# Mutating a nanobody against an archaeal EVE domain protein

A glutamate in a loop near the target's N-terminus stands out in this site, because the starting nanobody reaches it with both a framework tyrosine and a CDR3 arginine. The target is an EVE domain-containing protein from a Candidatus Bathyarchaeota archaeon. All structures and outcomes here come from computation, and no affinity has been measured.

Target: MKKVGIEDLEPGDLIYIAWSDAWEANQIPLKDKDYDAIWHEWGVFLFIRGRKKRHLVMAYNKKPGDVTQWDFTAIPTDLILEVRRIQPRFLQTILPGLIEKLLSKANSTVPKRLGQASNKVLRWSVESLIKLDS

Starting nanobody: QVQLQESGGGLVQPGGSLRLSCAASGTLESSISLGWYRQAPGKERELVASIFRLGDTNYAESVEGRFTISRDNVKNTLYLQMNSLKPEDTAMYYCRDRVSGSWGQGTQVTVSS

Predicted complex (target, then binder):
């Protein structure tokens, strides 16, 4: 598992991400010990959305027996402490043909002006990505 | 399965401009995520700019404000407009379909006074 910058990630990479539930991007990092939550998540990297308030968008298969059900998570890059690439191009290797459908659905689900006024992690559930098997 | 071919590299003085092109043999519109990468001598290949099919762009911090990635689906071509070039931009430049993993062969950019 290799530590990488978010700019090194490519669609379909399986990643580990550690992020802090911090308030504002410009707050002192070592302040509030009563709010020191570090979250650890794993998922498939999709894309970065936004220009000034950039978000890393990743996907997680919500129901192991059903590849049509996914959660999308948008994490403000200002909250990210560490990213590691677990497996490059994982989705393309394990589930061929799904990456394009997942990217298309995430593109239409995640707002383009995400996080312009908010510095919070956002999540969406998709329960029927594509029920068609081809 | 998209075949990619870069062009437009060359020798330019500092402060100059170049426009790189990447022609695709298949339809570029079906390519969801495209990017330009570069590799300087003795360094690892790095992302310079990427573009998502519906217009989202991302840039390396070192080129932000100087480089512009764009695509023309009619001409089936990906572009990188490079302005205010610096000696540090000297590298072999590659286009890539970031979903399929396909690479072009590269085009050399040299910025030298």

Numbering runs sequentially along each chain, with no antibody scheme. The glutamate is target Glu10, held by binder Tyr37 and Arg96. Elsewhere, CDR1 rests on a target helix at Glu100 and Leu103, while CDR2 spans helical Asn107 and the strand from Phe47 to Arg49. Each round mutates the binder and compares it with the reference, meaning the best design so far.

## Round 1: F52W, L54M, S100T

When F52W, L54M and S100T are modeled together, the complex is destabilized. In the reference, CDR2's Phe52 packs against target Phe47 and Asn107, Leu54 also touches Asn107, and the backbone of CDR3's Ser100 hydrogen-bonds to target Arg89. The variant has no reliable pose. Tryptophan might crowd the site, but the three effects cannot be separated.

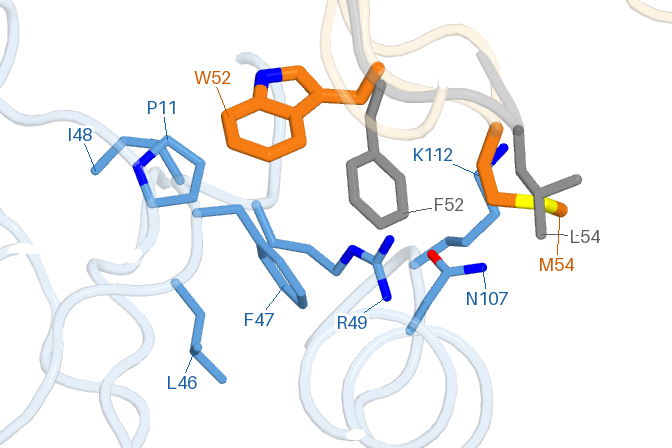
F52W and L54M near target Phe47 and Asn107, with old side chains gray, new ones orange and target residues blue. Each close-up shows one of several predicted models, with close polar atoms joined by dashes; the description keeps to bonds found in a majority of the models.

## Round 2: G101T

The binder bearing G101T is predicted to underperform the reference. Gly101 in CDR3 only grazes target Arg89, yet threonine leaves the placement uncertain. Contacts explain little here; the loop may need glycine's backbone freedom.

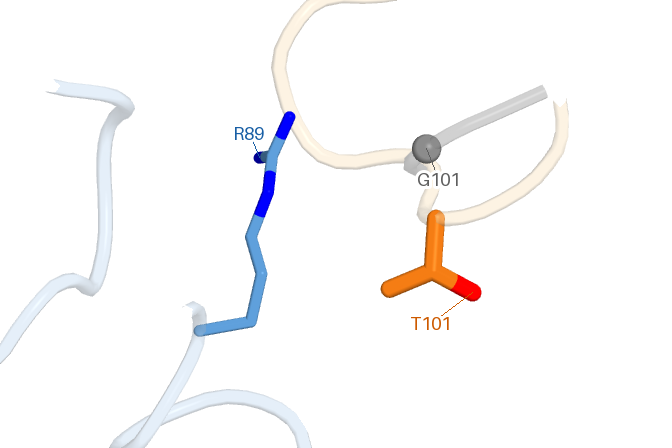
G101T beside target Arg89.

## Round 3: S100M

Grafting S100M onto the reference loosens its predicted grip. Binder Ser100 bonds to target Arg89 through its backbone, which methionine could also do in principle, but no dependable pose emerges. A small side chain may suit this stretch of CDR3 better.

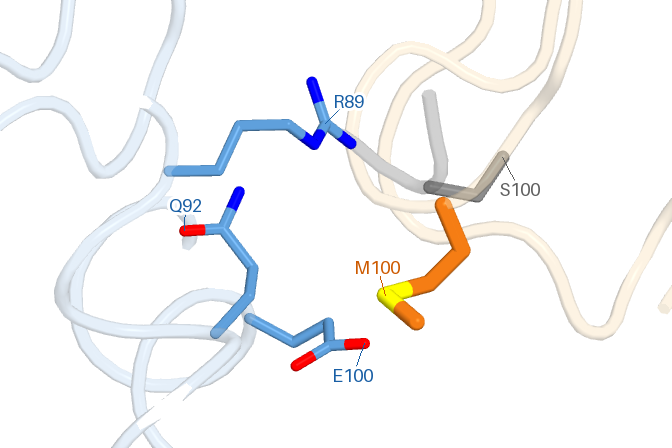
S100M with target Arg89, Gln92 and Glu100.

## Round 4: N58T, R98Q, G101N

The combination of N58T, R98Q and G101N seems to hurt predicted binding. It replaces CDR2's Asn58, which lies against target Ile48, and CDR3's Arg98, which hydrogen-bonds to the backbone of target Leu9 and packs against Pro11. Gly101 goes too. Glutamine lacks arginine's reach and charge, but with no trustworthy pose and three mutations, the cause stays open.

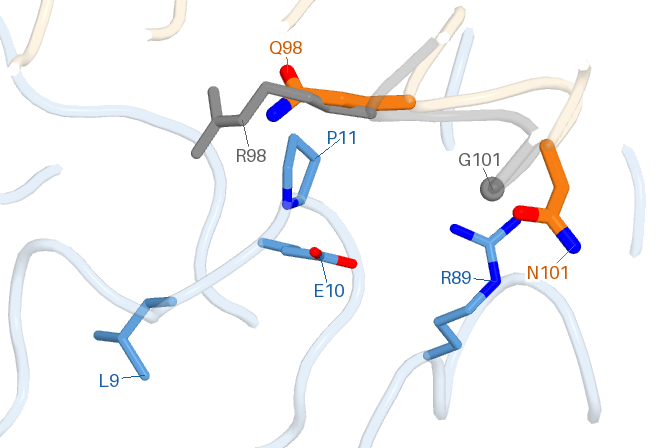
R98Q and G101N with target Leu9, Glu10, Pro11 and Arg89.

## Round 5: N58I

The binder with N58I is expected to bind less well than the reference. Since Asn58 touches target Ile48, a hydrophobic replacement looks reasonable, yet the complex cannot be placed reliably. Target Glu7 and Arg54 are also nearby, so a polar amide may fit better than a branched hydrocarbon.

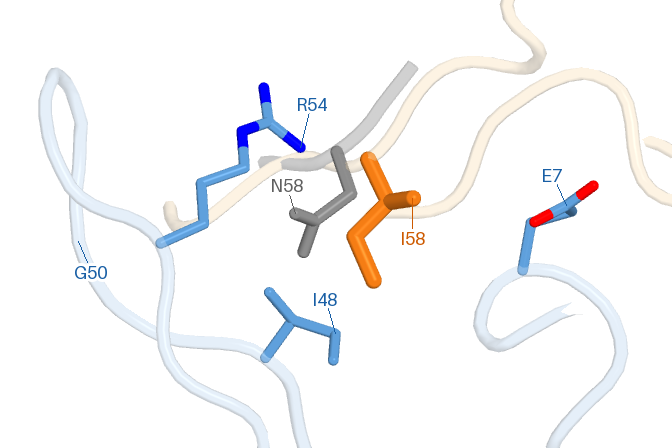
N58I among target Glu7, Ile48, Gly50 and Arg54.

## Round 6: R98K

Modeling R98K gives a less stable complex. Lysine keeps the positive charge, but the arrangement against target Leu9 and Pro11 is no longer convincingly recovered. I infer that arginine's flat guanidinium matters, since it can donate hydrogen bonds while packing against a neighbor.

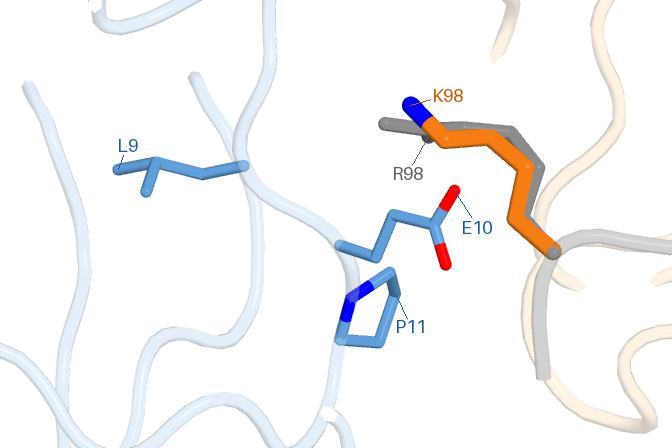
R98K at target Leu9, Glu10 and Pro11.

## Round 7: F52L, L54I, D56S

The binder bearing F52L, L54I and D56S falls short of the reference in the prediction. These CDR2 mutations remove the ring against target Phe47, reshape the side chain at Asn107, and delete the charge with which Asp56 forms salt bridges to target Arg49 and Lys112. The pose is unresolved, and any of them could be responsible.

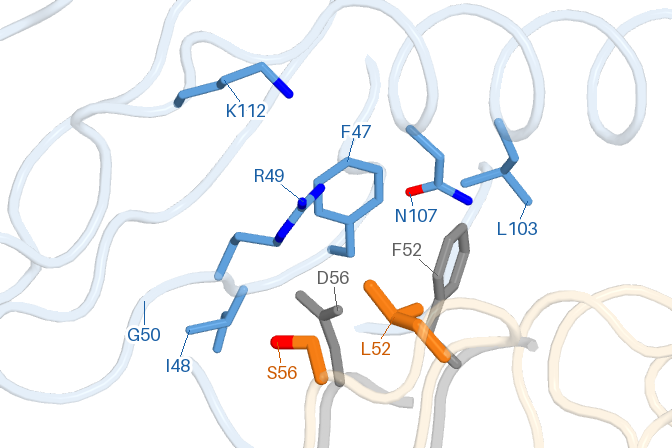
F52L and D56S with target Phe47, Arg49, Asn107 and Lys112.

## Round 8: R96Y

Introducing R96Y weakens the modeled hold on the target. CDR3's Arg96 forms a salt bridge with target Glu10 but also sits close to positively charged Arg89. Tyrosine removes both the attraction and the repulsion, and yields no firm pose. The salt bridge is probably worth more than the repulsion costs.

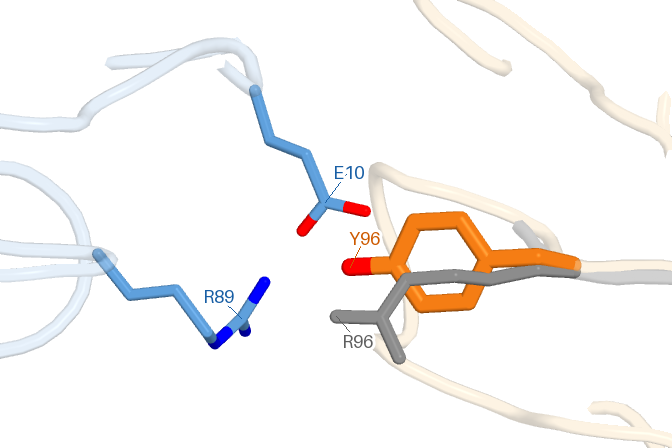
R96Y, laid onto the earlier design's pose, with target Glu10 and Arg89.

## Round 9: L54Y

The L54Y mutation seems to help predicted binding a great deal. Where leucine packs only against target Asn107, tyrosine also covers Ser104, and its backbone hydrogen-bonds to Lys112. Binder Ser33 picks up target Pro11, while binder Val99 loses touch with target Glu100. A broad ring with a polar tip plausibly suits this polar helix surface. The Tyr54 design becomes the reference.

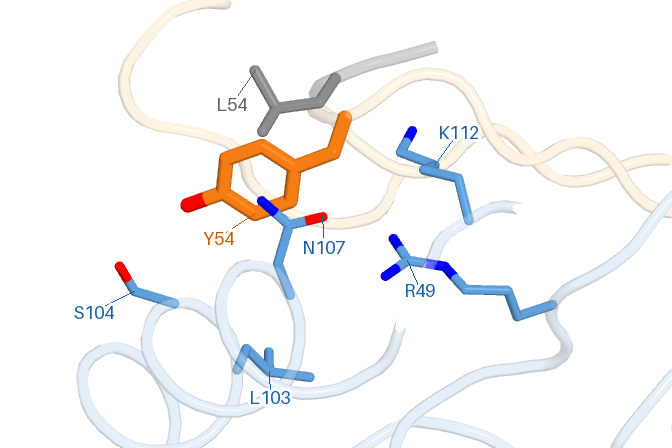
L54Y with target Ser104, Asn107 and Lys112.

## Round 10: Y54D, R96K, G101E

The binder with Y54D, R96K and G101E is predicted to bind far worse than the reference. It gives up the ring on target Ser104 and Asn107, changes the partner of Glu10, and puts an acid in place of the glycine near Arg89. The new charges look complementary on paper, but no credible pose results and no single mutation can be blamed.

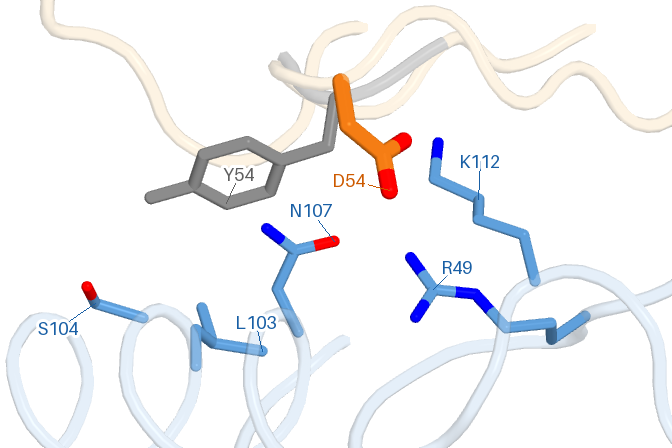
Y54D, laid onto the earlier design's pose, with target Ser104, Asn107 and Lys112.

## Round 11: S31L, T57Q, V99I

When S31L, T57Q and V99I are modeled together, the complex is stabilized. Positions 31 in CDR1 and 57 in CDR2 make no persistent target contact before or after. In CDR3, the new isoleucine keeps valine's packing against target Pro11 and Ile99, along with the backbone hydrogen bonds to Arg89 and Gln92. Binder Ser33 loses its Pro11 contact.

Isoleucine may fill the hydrophobic patch more fully, or the other two may adjust their loops; the contacts do not settle it. All three join Tyr54 in the new reference.

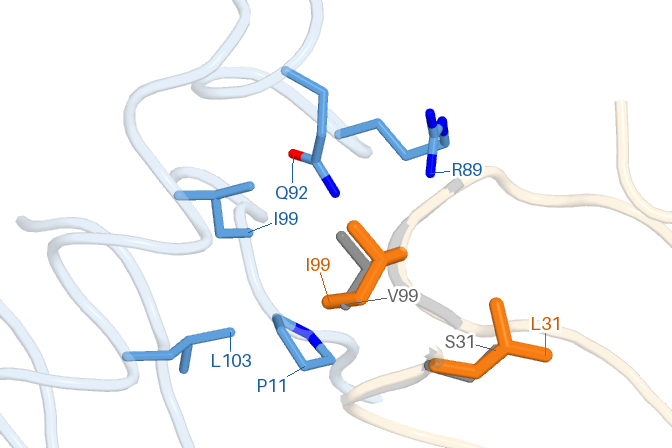
V99I and S31L with target Pro11, Arg89, Gln92, Ile99 and Leu103.

## Round 12: I32H

The binder bearing I32H is predicted to perform about like the reference. Histidine in CDR1 packs against target Glu100 and Leu103 just as isoleucine does, and binder Ser33 regains Pro11. This partly polar, partly greasy surface apparently accepts either side chain. The reference keeps Ile32.

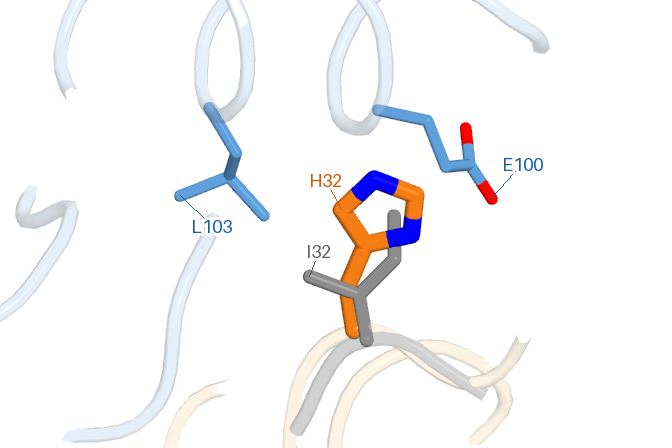
I32H against target Glu100 and Leu103.

## Round 13: Y54N

Grafting Y54N onto the reference sharply loosens its predicted grip. Asparagine hydrogen-bonds to target Asn107 but gives up tyrosine's packing against that residue and Ser104. Binder Phe52 gains a contact with target Pro11, and binder Asn58 loses the hydrogen bond it makes to target Arg54 in the current reference. Together with round 9, this suggests that covering the helix matters more than simply being polar.

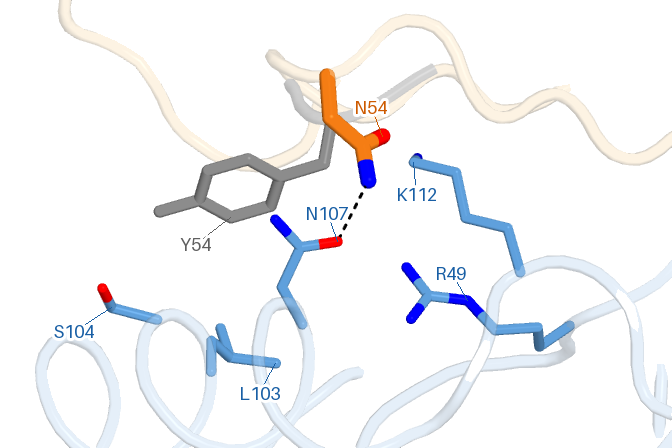
Y54N with target Ser104 and Asn107.

## Round 14: S30K, I32H, N58D

The set S30K, I32H and N58D seems to hurt predicted binding badly, leaving no settled pose. Ser30 in CDR1 has no lasting target contact, and I32H alone is roughly neutral. Suspicion therefore falls on the added lysine, on replacing Asn58 beside target Ile48 and Arg54, or on the combination.

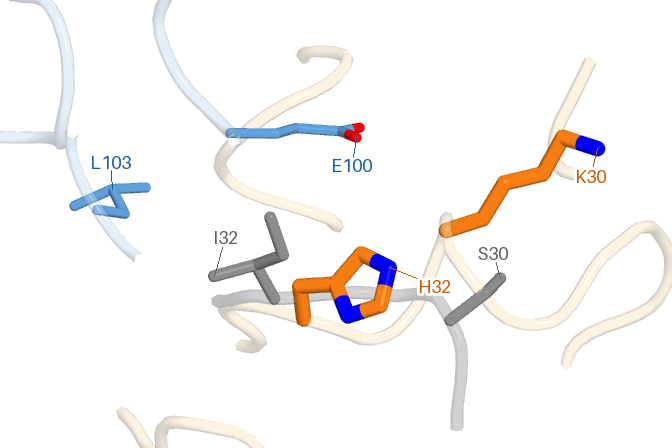
I32H and S30K, laid onto the earlier design's pose, with target Glu100 and Leu103.

## Round 15: Y54F, D56T, N58I

The binder with Y54F, D56T and N58I is expected to bind far less well than the reference. It loses the tyrosine hydroxyl, the acid paired with target Arg49, and the amide bonded to target Arg54, and its pose is undetermined. N58I is already unfavorable alone in round 5, so this does not show whether the hydroxyl is needed.

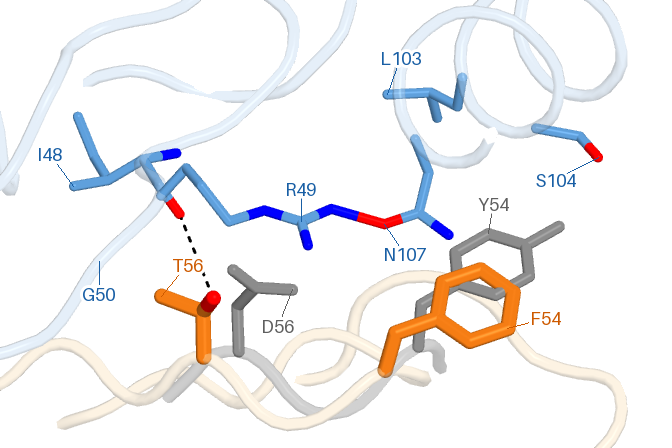
Y54F and D56T with target Arg49, Ser104 and Asn107.

## The resulting design

The best design is the round 11 reference, carrying S31L, L54Y, T57Q and V99I. Its interface is confidently modeled, and its predicted binding is far better than the starting nanobody's.

Final sequence: QVQLQESGGGLVQPGGSLRLSCAASGTLESLISLGWYRQAPGKERELVASIFRYGDQNYAESVEGRFTISRDNVKNTLYLQMNSLKPEDTAMYYCRDRISGSWGQGTQVTVSS

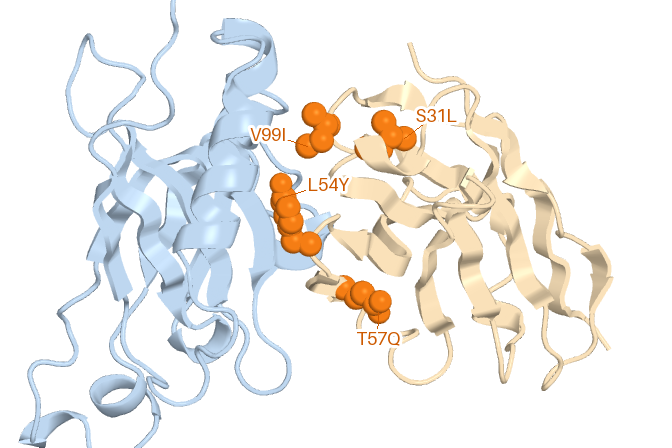
The final complex, with the target pale blue, the binder pale orange and side chains that differ from the start as orange spheres.

## What this target wants

The predictions favor tyrosine at binder position 54, lying across target Ser104 and Asn107; this is the only gain traced to a single mutation. They favor arginines at 96 and 98 for the Leu9 to Pro11 loop, with binder Tyr37 also bonding to Glu10. Position 99 suits a branched hydrophobe against target Pro11 and Ile99, its backbone bonded to Arg89 and Gln92. Position 32 accepts isoleucine or histidine.

In CDR2, the models support keeping Asn58 beside target Ile48 and Arg54. Phe52 against target Phe47 and Asp56 opposite Arg49 also look worth keeping, though neither is mutated alone.

The predictions argue against asparagine at 54, isoleucine at 58, tyrosine at 96 and even the conservative lysine at 98. They also favor leaving Ser100 and Gly101 small, despite how little target those side chains touch.